# Reading a Minibinder Interface, One Change at a Time

The target is an Integrase SAM-like N-terminal domain-containing protein from Acidobacteriota, and the sequence shown may be only one of its domains. The binder is a 77-residue minibinder. Structures and outcomes alike are computed: each verdict on binding comes from scoring a predicted complex, not from a measurement.

Target sequence: MRSLQAWVSRRVGGWSLVRARGTMVRYRYREDVLTWLTRHGVCPRPSTPPALAHEFVNDLYRYELRRLREQLVSGTIPRIGYADRVVALRRKYPLVSLRPSEWAEPVS

Starting design: SKKFLIRLLKKLKEFAESEELKKIVDEIIEILSKPEKIDKKVMEKKIEKFKKAASSDSSVPGLYEEFTADLEELVNQ

Backbone model:
């Protein structure tokens, strides 16, 4: 039942591959990554895959950016200073500049 | 915006440790997924349960303020 395609899917970014195997990969997150995750209110466990945490933080960033744009379009915030708000938002999310493999290493 | 918030809530559920937090997140997602107008009093009660559960969950301790603000905004539309 397990195929090269399932393995390749996991390598390319799929997370669904580990469901029934009983094989649990543990991860050691970089300390600076954990510090930033804590600022986002996220505390991964050793079993949390870095790609999952990366997807979540990236989704948090994209959500905040979308809301900021909606506030501009609706008139809730002024056009003056909008670019500075976008820059400030991006600076809250330095983790999105890293690949998931740079957040943590698998351990035995 | 509503669809993206549902996506974020599903990710939060994957991180959550407590069954109580997972349960309340599912209840909120169910309400948001329906086309009906959101009952404000019902959602406000769910938001209070979410805040308490999220503030004590060790995996997602700091997210509840932003999510509750977004949920409150949705029910006031």
């Amino acid at each position: 039942m397990r195929s090269l395609q399932a393995w390749v899917s996991r390598r390319v970014g799929g997370w669904s591959l580990v469901r029934a195997r009983g094989t649990m990969v543990r991860y050691r997150y970089r300390e600076d990554v954990l510090t930033w995750l804590t600022r986002h209110g996220v505390c991964p466990r050793p079993s949390t895959p870095p790609a999952l945490a990366h997807e979540f933080v990236n989704d948090l960033y994209r959500y905040e950016l979308r809301r900021l744009r909606e506030q501009l379009v609706s008139g809730t915030i002024p056009r003056i200073g909008y670019a500075d708000r976008v820059v400030a938002l991006r600076r809250k999310y330095p983790l999105v500049s890293l690949r998931p493999s740079e957040w943590a290493e698998p351990v035995s | 915006s509503k669809k993206f918030l549902i996506r974020l809530l599903k990710k939060l559920k994957e991180f959550a440790e407590s069954e109580e937090l997972k349960k309340i997140v599912d209840e909120i997602i169910e309400i948001l997924s329906k086309p009906e107008k959101i009952d404000k009093k019902v959602m406000e009660k769910k938001i209070e349960k979410f805040k308490k559960a999220a503030s004590s969950d060790s995996s997602v301790p700091g997210l509840y303020e932003e999510f509750t603000a977004d949920l409150e905004e949705l029910v006031n539309q």

In the starting model, two parts of the binder meet the target. Helix 1 supplies most of the contact. Its F4 and L8 lie against target Y63, its R7 pairs with target D59, and its K11 pairs with target E55. Near the end of the helix, F15 sits among target V42, P44, T48, L52, A53 and F56, while E17, just beyond it, pairs with target R45. The second part is a loop leading into helix 4. There S59 and P61 meet target C43, L63 packs against target F56 and L60, and D70 and E73 pair with target R67.

Each variant below is compared with the current lead, the best design so far. A change is carried forward only if its variant becomes the new lead.

## 1. R7Y and D70L

This variant changes R7 to tyrosine and D70 to leucine, and it is expected to reduce affinity greatly. The starting design remains the current lead. In the lead, binder R7 forms a salt bridge with target D59, and binder D70 forms one with target R67 plus a hydrogen bond to target Y63. The variant's pose is not predicted with confidence, so its new contacts cannot be read. A likely reason is charge: both changes replace a charged side chain that faces an opposite charge. The pair does not show which loss matters more.

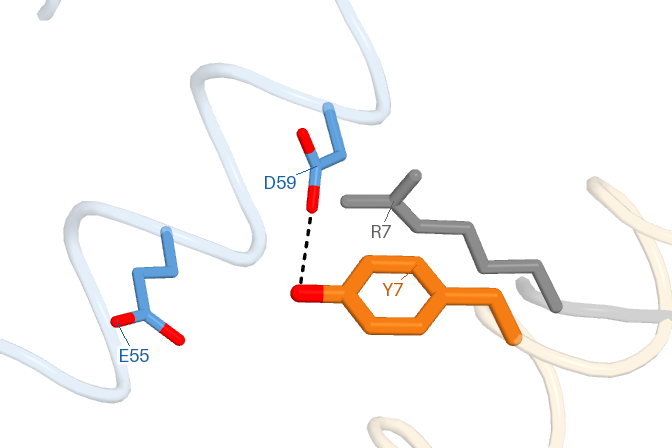
Close-up of R7Y, with the old side chain in gray, the new one in orange and target residues E55 and D59 in blue. The close-ups each come from a single predicted structure, whose polar contacts are dashed; the text follows the consensus of the predictions, so the two can differ.

## 2. L8M and V60L

L8 becomes methionine and V60 becomes leucine. The pair is computed to be unfavorable, and the lead stays as it was. Binder L8 touches target D59, L60 and Y63; M8 keeps the first two but exchanges Y63 for F56. In the loop, V60 has only a slight contact with target G41, and L60 has none that lasts. Binder F4 also loses its contact with target R62. All these side chains are apolar, so the result may reflect a poorer fit, though the contacts explain it only in part.

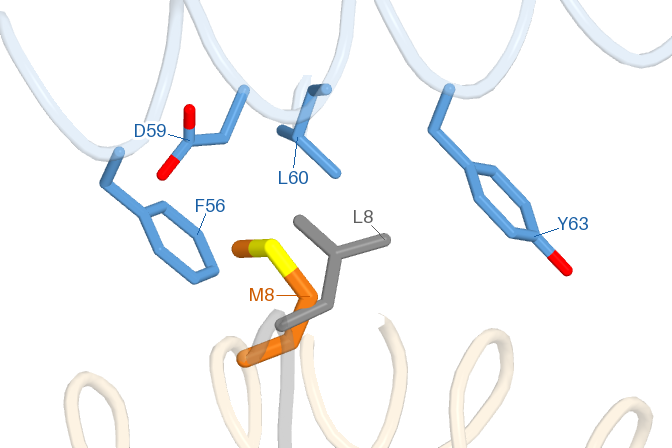
Close-up of L8M, with target residues F56, D59, L60 and Y63.

## 3. S1D and S59D

Here two serines, S1 and S59, become aspartates. The variant underperforms in silico by a wide margin and is set aside. Binder S1 lies at the edge of the interface, brushing target E70, while the backbone of S59 hydrogen-bonds with the backbone of target C43. The predicted pose is no longer reliable. One possible factor is that D1 would bring a negative charge near the negative E70, but the contribution of S59D cannot be separated.

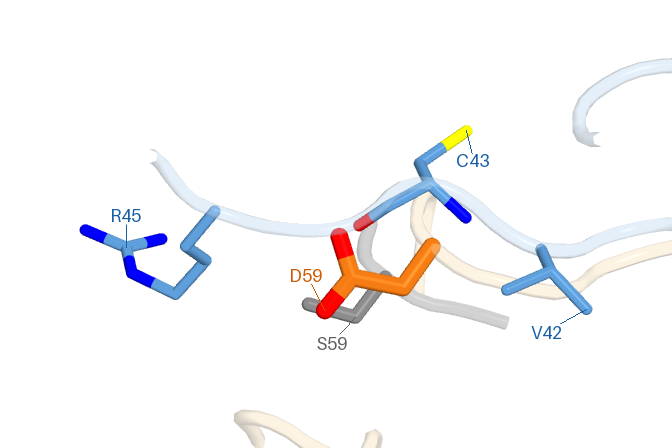
Close-up of S59D laid onto the earlier design's pose, with target residues V42, C43 and R45.

## 4. F4Q and L63T

F4 becomes glutamine and L63 becomes threonine, a pair that is expected to hurt. The lead does not change. Binder F4 packs against target R62, Y63 and R66, but Q4 only grazes Y63. Binder L63 packs against target F56 and L60, and T63 makes no lasting contact. Both changes give up apolar surface for smaller or more polar groups, which probably weakens the packing at each site.

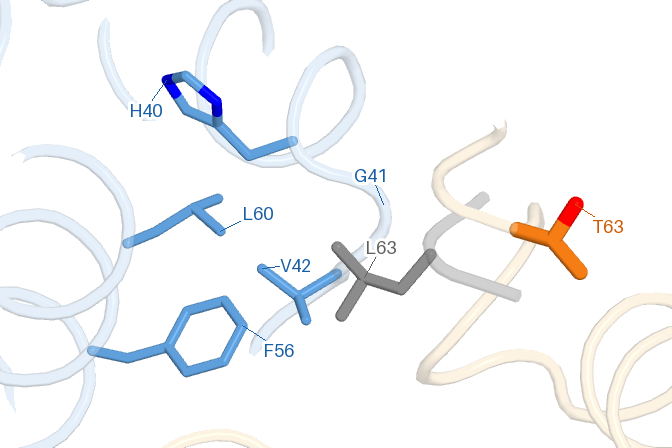
Close-up of L63T, with target residues H40, G41, V42, F56 and L60.

## 5. K11H and E14A

K11 becomes histidine and E14 becomes alanine. The combination is expected to enhance affinity, so both changes are carried forward in a new current lead. Binder K11 packs on target E55 and F56 and has a salt bridge with E55. H11 keeps the packing, adds D59, and replaces the salt bridge with a hydrogen bond to D59. E14 gives up its packing on target L52, and A14 makes no steady contact. Nearby, binder F15 gains target C43 and the backbone of A16 hydrogen-bonds to target R45, while E17 loses its salt bridge with R45. Removing a charged group beside apolar L52 may cost little, but the two changes are not separated here.

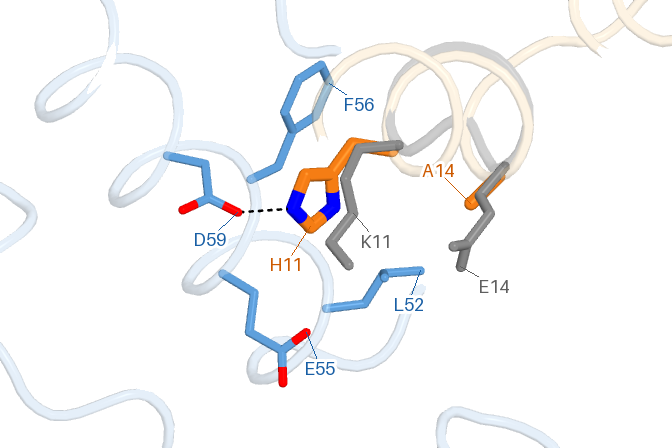
Close-up of K11H and E14A, with target residues L52, E55, F56 and D59.

## 6. H11K

This variant returns position 11 to lysine while keeping A14. It is disfavored by the calculation, and H11 stays in the lead. Binder K11 still packs on target E55 and F56 and forms a salt bridge with D59 in place of histidine's hydrogen bond. Binder F67 even gains a contact with target Y63. Nothing in these contacts accounts for the drop. The comparison does show that, in this setting, histidine is predicted to be the better choice.

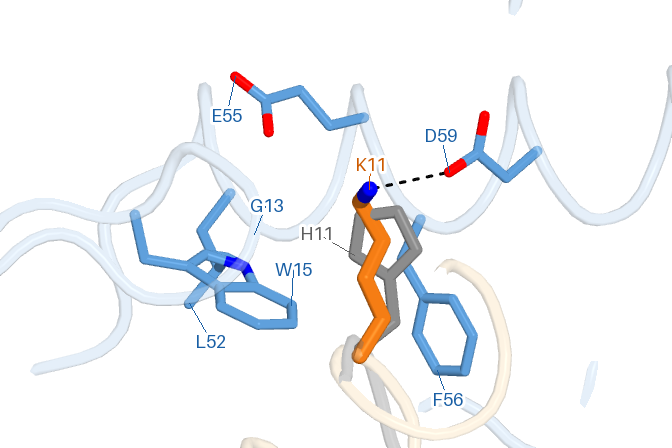
Close-up of H11K, with target residues G13, W15, L52, E55, F56 and D59.

## 7. A16Y

A16, in the loop just after helix 1, becomes tyrosine. The change is computed to be strongly unfavorable, and the lead holds. In the lead, the backbone of binder A16 hydrogen-bonds to target R45. With Y16, the model loses confidence in how the two proteins fit together. Tyrosine is far larger than alanine, so crowding at this spot is a reasonable inference.

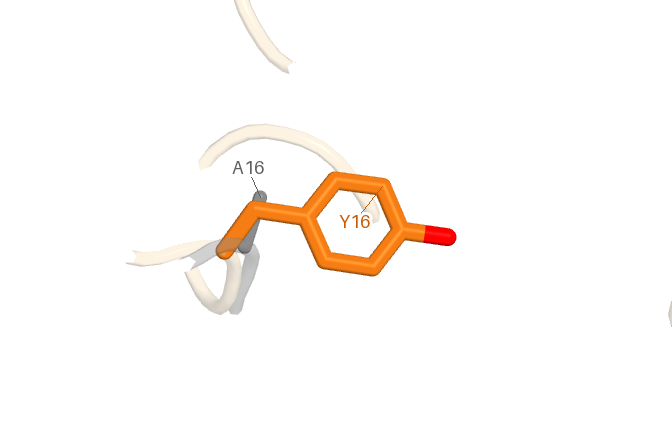
Close-up of A16Y laid onto the earlier design's pose, where no target residue is close enough to be drawn.

## 8. R7Q and H11F

R7 becomes glutamine and H11 becomes phenylalanine. Together they are expected to reduce affinity sharply, so neither is kept. Binder R7 has a salt bridge with target D59, and binder H11 has a hydrogen bond to the same residue. No trustworthy pose emerges for the variant. Glutamine has no charge and phenylalanine cannot hydrogen-bond through its side chain, so D59 probably loses both partners.

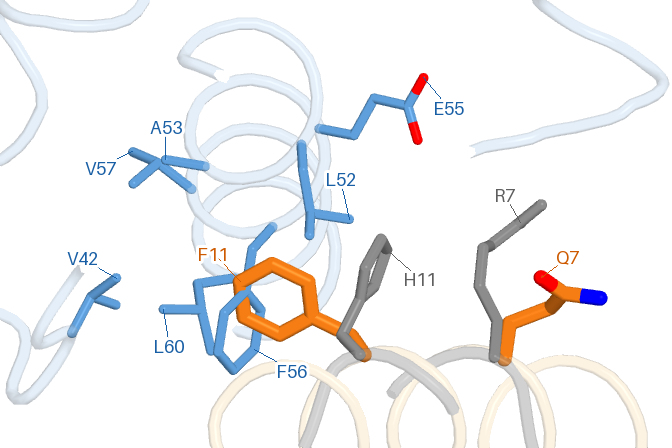
Close-up of H11F and R7Q laid onto the earlier design's pose, with target residues V42, L52, A53, E55, F56, V57 and L60.

## 9. F4Y and V60Y

Two tyrosines enter, at F4 and V60. This pair underperforms the lead in silico by a large margin and goes no further. Binder F4 packs on target D59, R62 and Y63, while V60 lightly touches target G41. The variant's placement is uncertain. F4Y adds only a hydroxyl group, whereas V60Y adds much more bulk, so crowding in the loop is one possibility; the pair cannot settle it.

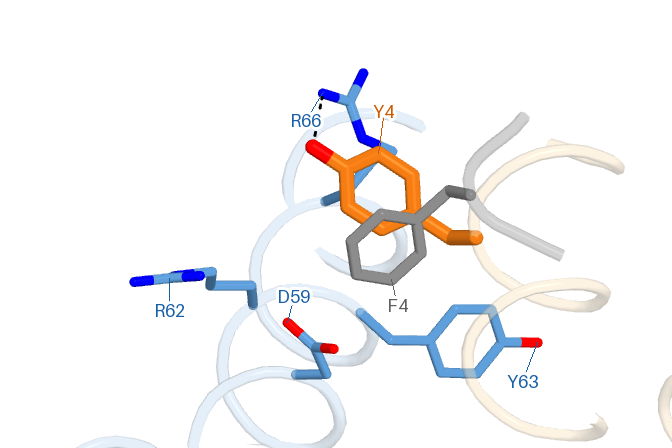
Close-up of F4Y, with target residues D59, R62, Y63 and R66.

## 10. V60H

V60 alone becomes histidine, and the calculation disfavors it. Valine stays in the lead. H60 keeps the slight contact with target G41 and adds a slight one with F56. Binder L8 gains target L60, and binder K22 moves away from the like charge of target R45. These shifts look neutral or even helpful, so the contacts do not explain the loss.

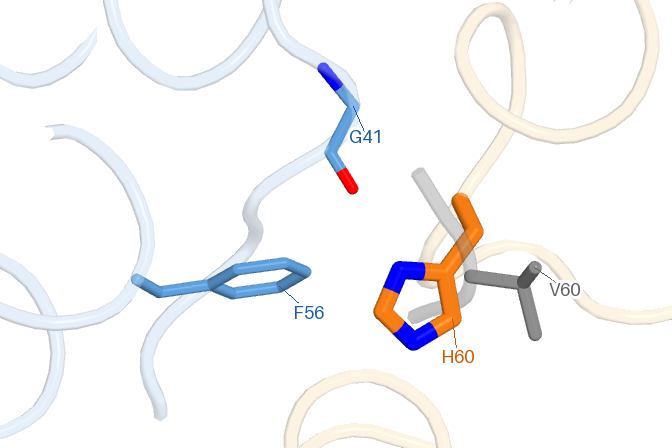
Close-up of V60H, with target residues G41 and F56.

## 11. V60I and P61E

V60 becomes isoleucine and its neighbor P61 becomes glutamate. The variant is expected to hurt badly, and the lead is unchanged. I60 touches target G41 as lightly as valine did. Binder P61 packs on G41, but E61 hardly reaches it, and binder L63 loses its contact with target E64. Putting a charged side chain where a compact apolar one packed may be part of the cause, though V60I is not tested separately.

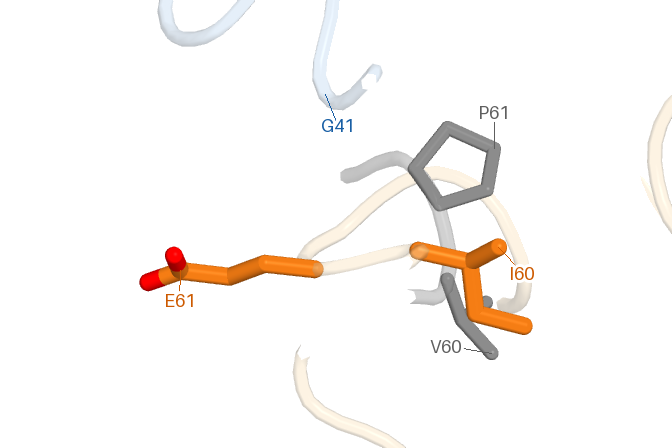
Close-up of P61E and V60I, with the old binder laid onto the new pose and target residue G41 drawn.

## 12. H11Y and V60H

H11 becomes tyrosine, and V60 becomes histidine again. The pair is computed to be highly unfavorable, leaving the lead in place. Binder H11 packs on target E55, F56 and D59 and hydrogen-bonds to D59, but the variant has no dependable pose to compare. V60H alone gave a smaller loss, so H11Y probably adds harm, perhaps because tyrosine is bulkier.

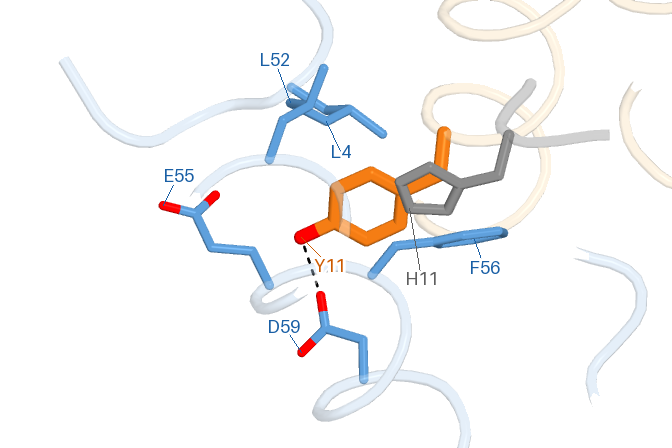
Close-up of H11Y, with target residues L4, L52, E55, F56 and D59.

## 13. G62S

G62, at the start of helix 4, becomes serine. The change outperforms the lead in silico and is carried forward. Glycine makes no steady contact with the target, while S62 lightly touches target R39 and H40. Next to it, binder P61 gains packing on target L60. A small polar side chain seems to suit the space beside these polar residues, although the new contacts are modest.

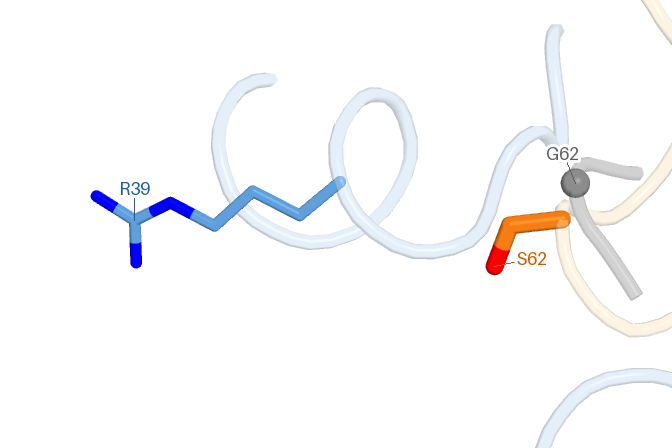
Close-up of G62S, with target residue R39.

## 14. P61L

P61 becomes leucine. The calculation strongly disfavors this, and proline stays. Binder P61 packs on target F56 and L60, whereas L61 holds no steady contact. The disturbance spreads to binder E66, which loses its backbone hydrogen bond to target Y63 and its packing on R67, and comes close to the like charge of E64. Both residues are apolar, so shape probably matters here more than greasiness.

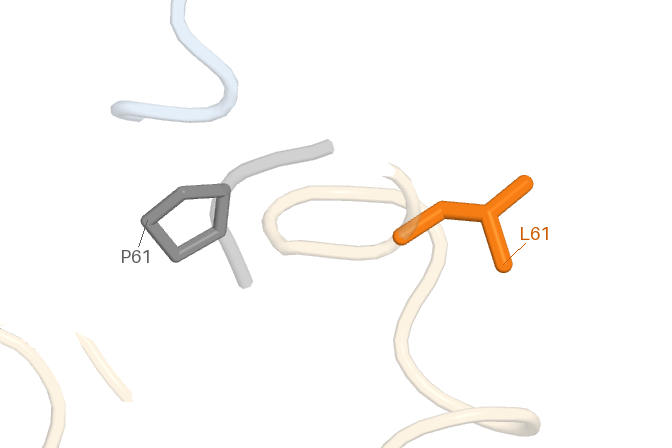
Close-up of P61L, with the old binder laid onto the new pose and no target residue close enough to be drawn.

## 15. H11M

H11 becomes methionine, this time on its own. The variant is expected to reduce affinity, and histidine remains in the lead. M11 packs on target L52, E55 and F56 but loses D59, including the hydrogen bond. Binder R7 gains a salt bridge with target E55, while binder E66 comes near the like charge of E64. The likely cost is polarity: methionine's side chain offers little to the acidic D59.

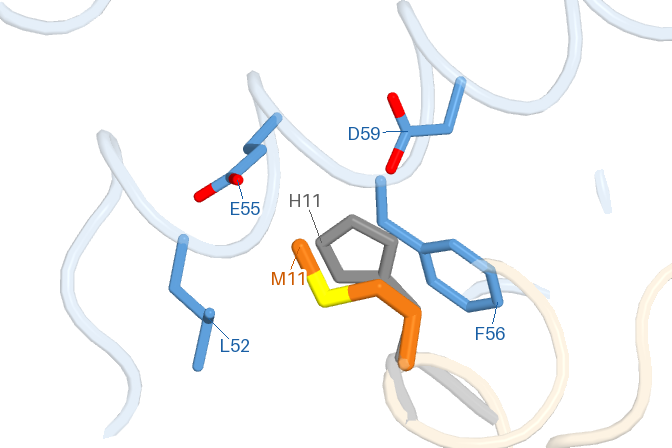
Close-up of H11M, with target residues L52, E55, F56 and D59.

## 16. F15M and F67L

Two phenylalanines are replaced, F15 by methionine and F67 by leucine. The result is a large predicted loss, and both phenylalanines stay. Binder F15 packs on target V42, C43, P44, T48, L52, A53 and F56, while binder F67 packs on target Y63. The variant's pose cannot be trusted. Both changes remove an aromatic ring from an apolar contact, which may be the problem, but the shares are unknown.

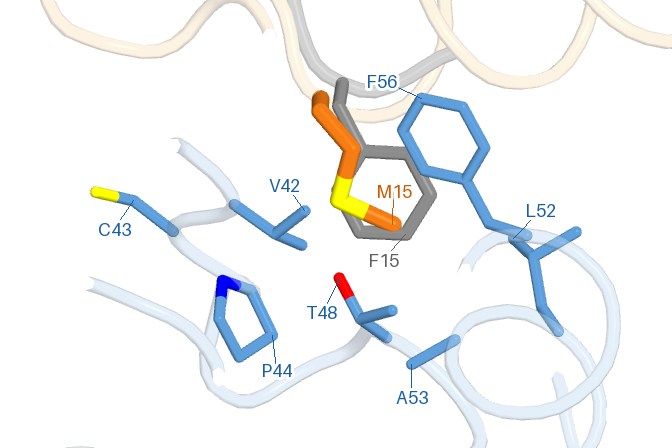
Close-up of F15M, with target residues V42, C43, P44, T48, L52, A53 and F56.

## 17. H11K and E17K

H11 returns to lysine, and E17 also becomes lysine. This pair is favored by the calculation, and both changes enter the new current lead. K11 keeps its packing on target E55 and F56 and forms salt bridges with both E55 and D59. K17, like E17 before it, only grazes target R45. The backbone of binder V60 gains a hydrogen bond with the backbone of G41. Lysine's positive charge suits the two acids, yet H11K alone lost earlier, before S62 was present. The gain may therefore depend on K17, S62 or both.

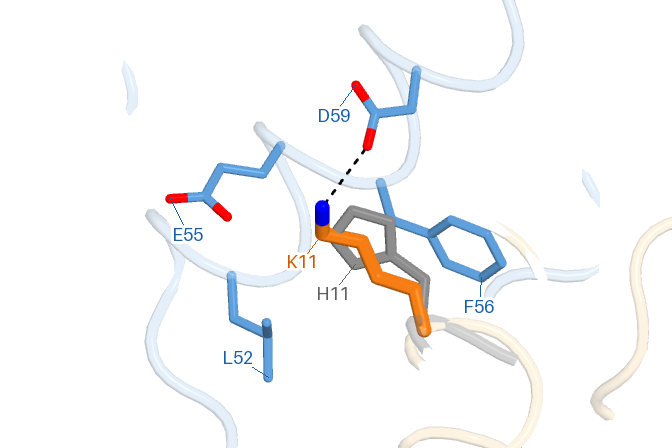
Close-up of H11K, with target residues L52, E55, F56 and D59.

## 18. L12M and F67A

L12 becomes methionine and F67 becomes alanine. The variant is expected to hurt severely, and the lead is kept. Binder L12 has only a slight contact with target F56, while F67 packs on target Y63. The complex is no longer modelled with confidence. Alanine is much smaller than phenylalanine, so lost packing on Y63 is a plausible reason, though L12M may contribute.

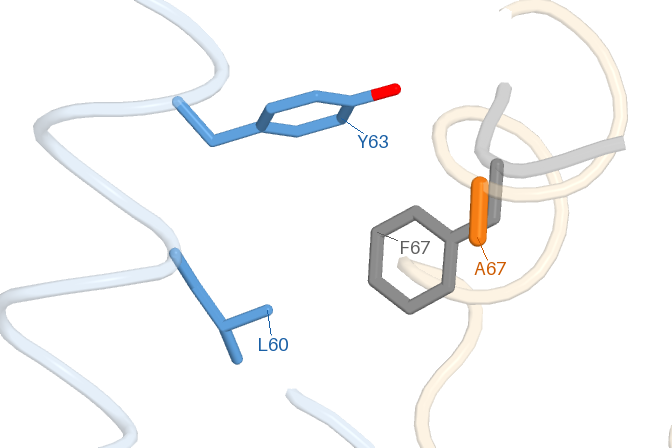
Close-up of F67A laid onto the earlier design's pose, with target residues L60 and Y63.

## 19. F15H

F15 alone becomes histidine. It is computed to be far less favorable than the lead, which stands. Binder F15 fills an apolar site formed largely by target V42, P44, L52, A53 and F56, and with H15 the predicted pose breaks down. Histidine is aromatic too, so its greater polarity is the likely difference.

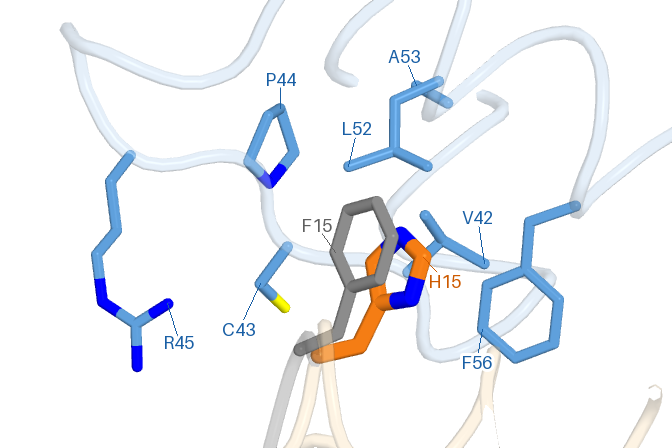
Close-up of F15H laid onto the earlier design's pose, with target residues V42, C43, P44, R45, L52, A53 and F56.

## The final design

The best design overall is the lead from variant 17. It differs from the start by E14A, E17K and G62S, with position 11 back at its original lysine. It is predicted to be far better than the starting design, with a confidently modelled interface.

Final design: SKKFLIRLLKKLKAFAKSEELKKIVDEIIEILSKPEKIDKKVMEKKIEKFKKAASSDSSVPSLYEEFTADLEELVNQ

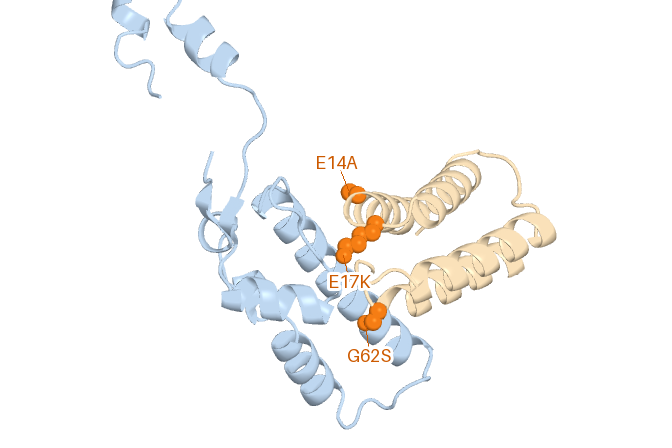
The whole final complex, with the target in pale blue, the binder in pale orange and the side chains that differ from the start as orange spheres.

## What this target wants from a binder

The predictions favor a large apolar aromatic side chain at binder position 15, set among target V42, P44, L52, A53 and F56. Histidine alone fails there, and methionine fails as part of a pair. Phenylalanine at positions 4 and 67, near target Y63, also appears worth keeping, although every replacement came with a second change.

Beside the acidic target residues E55 and D59, the predictions favor polar side chains that can carry positive charge. R7 was lost only in pairs, both with large predicted losses. At position 11, histidine and lysine each appear in a lead, and which one wins depends on the surrounding residues. Methionine alone is worse, and phenylalanine and tyrosine fail in pairs.

The loop before helix 4 tolerates little. Proline at 61 is clearly preferred to leucine, and glutamate also fails there in a pair. No replacement for V60 helps, though only histidine was tested alone. Serine at 62 is a predicted gain in its own right. Near target R45, A16 should stay small, since tyrosine is strongly disfavored. Alanine at 14 and lysine at 17 belong to winning pairs, so their separate contributions remain open.

The main things to avoid are polar replacements in the apolar site, loss of positive charge opposite E55 and D59, and added bulk where the chain passes close to the target. A new contact is not proof of a gain: several variants acquired contacts and were still predicted to be worse.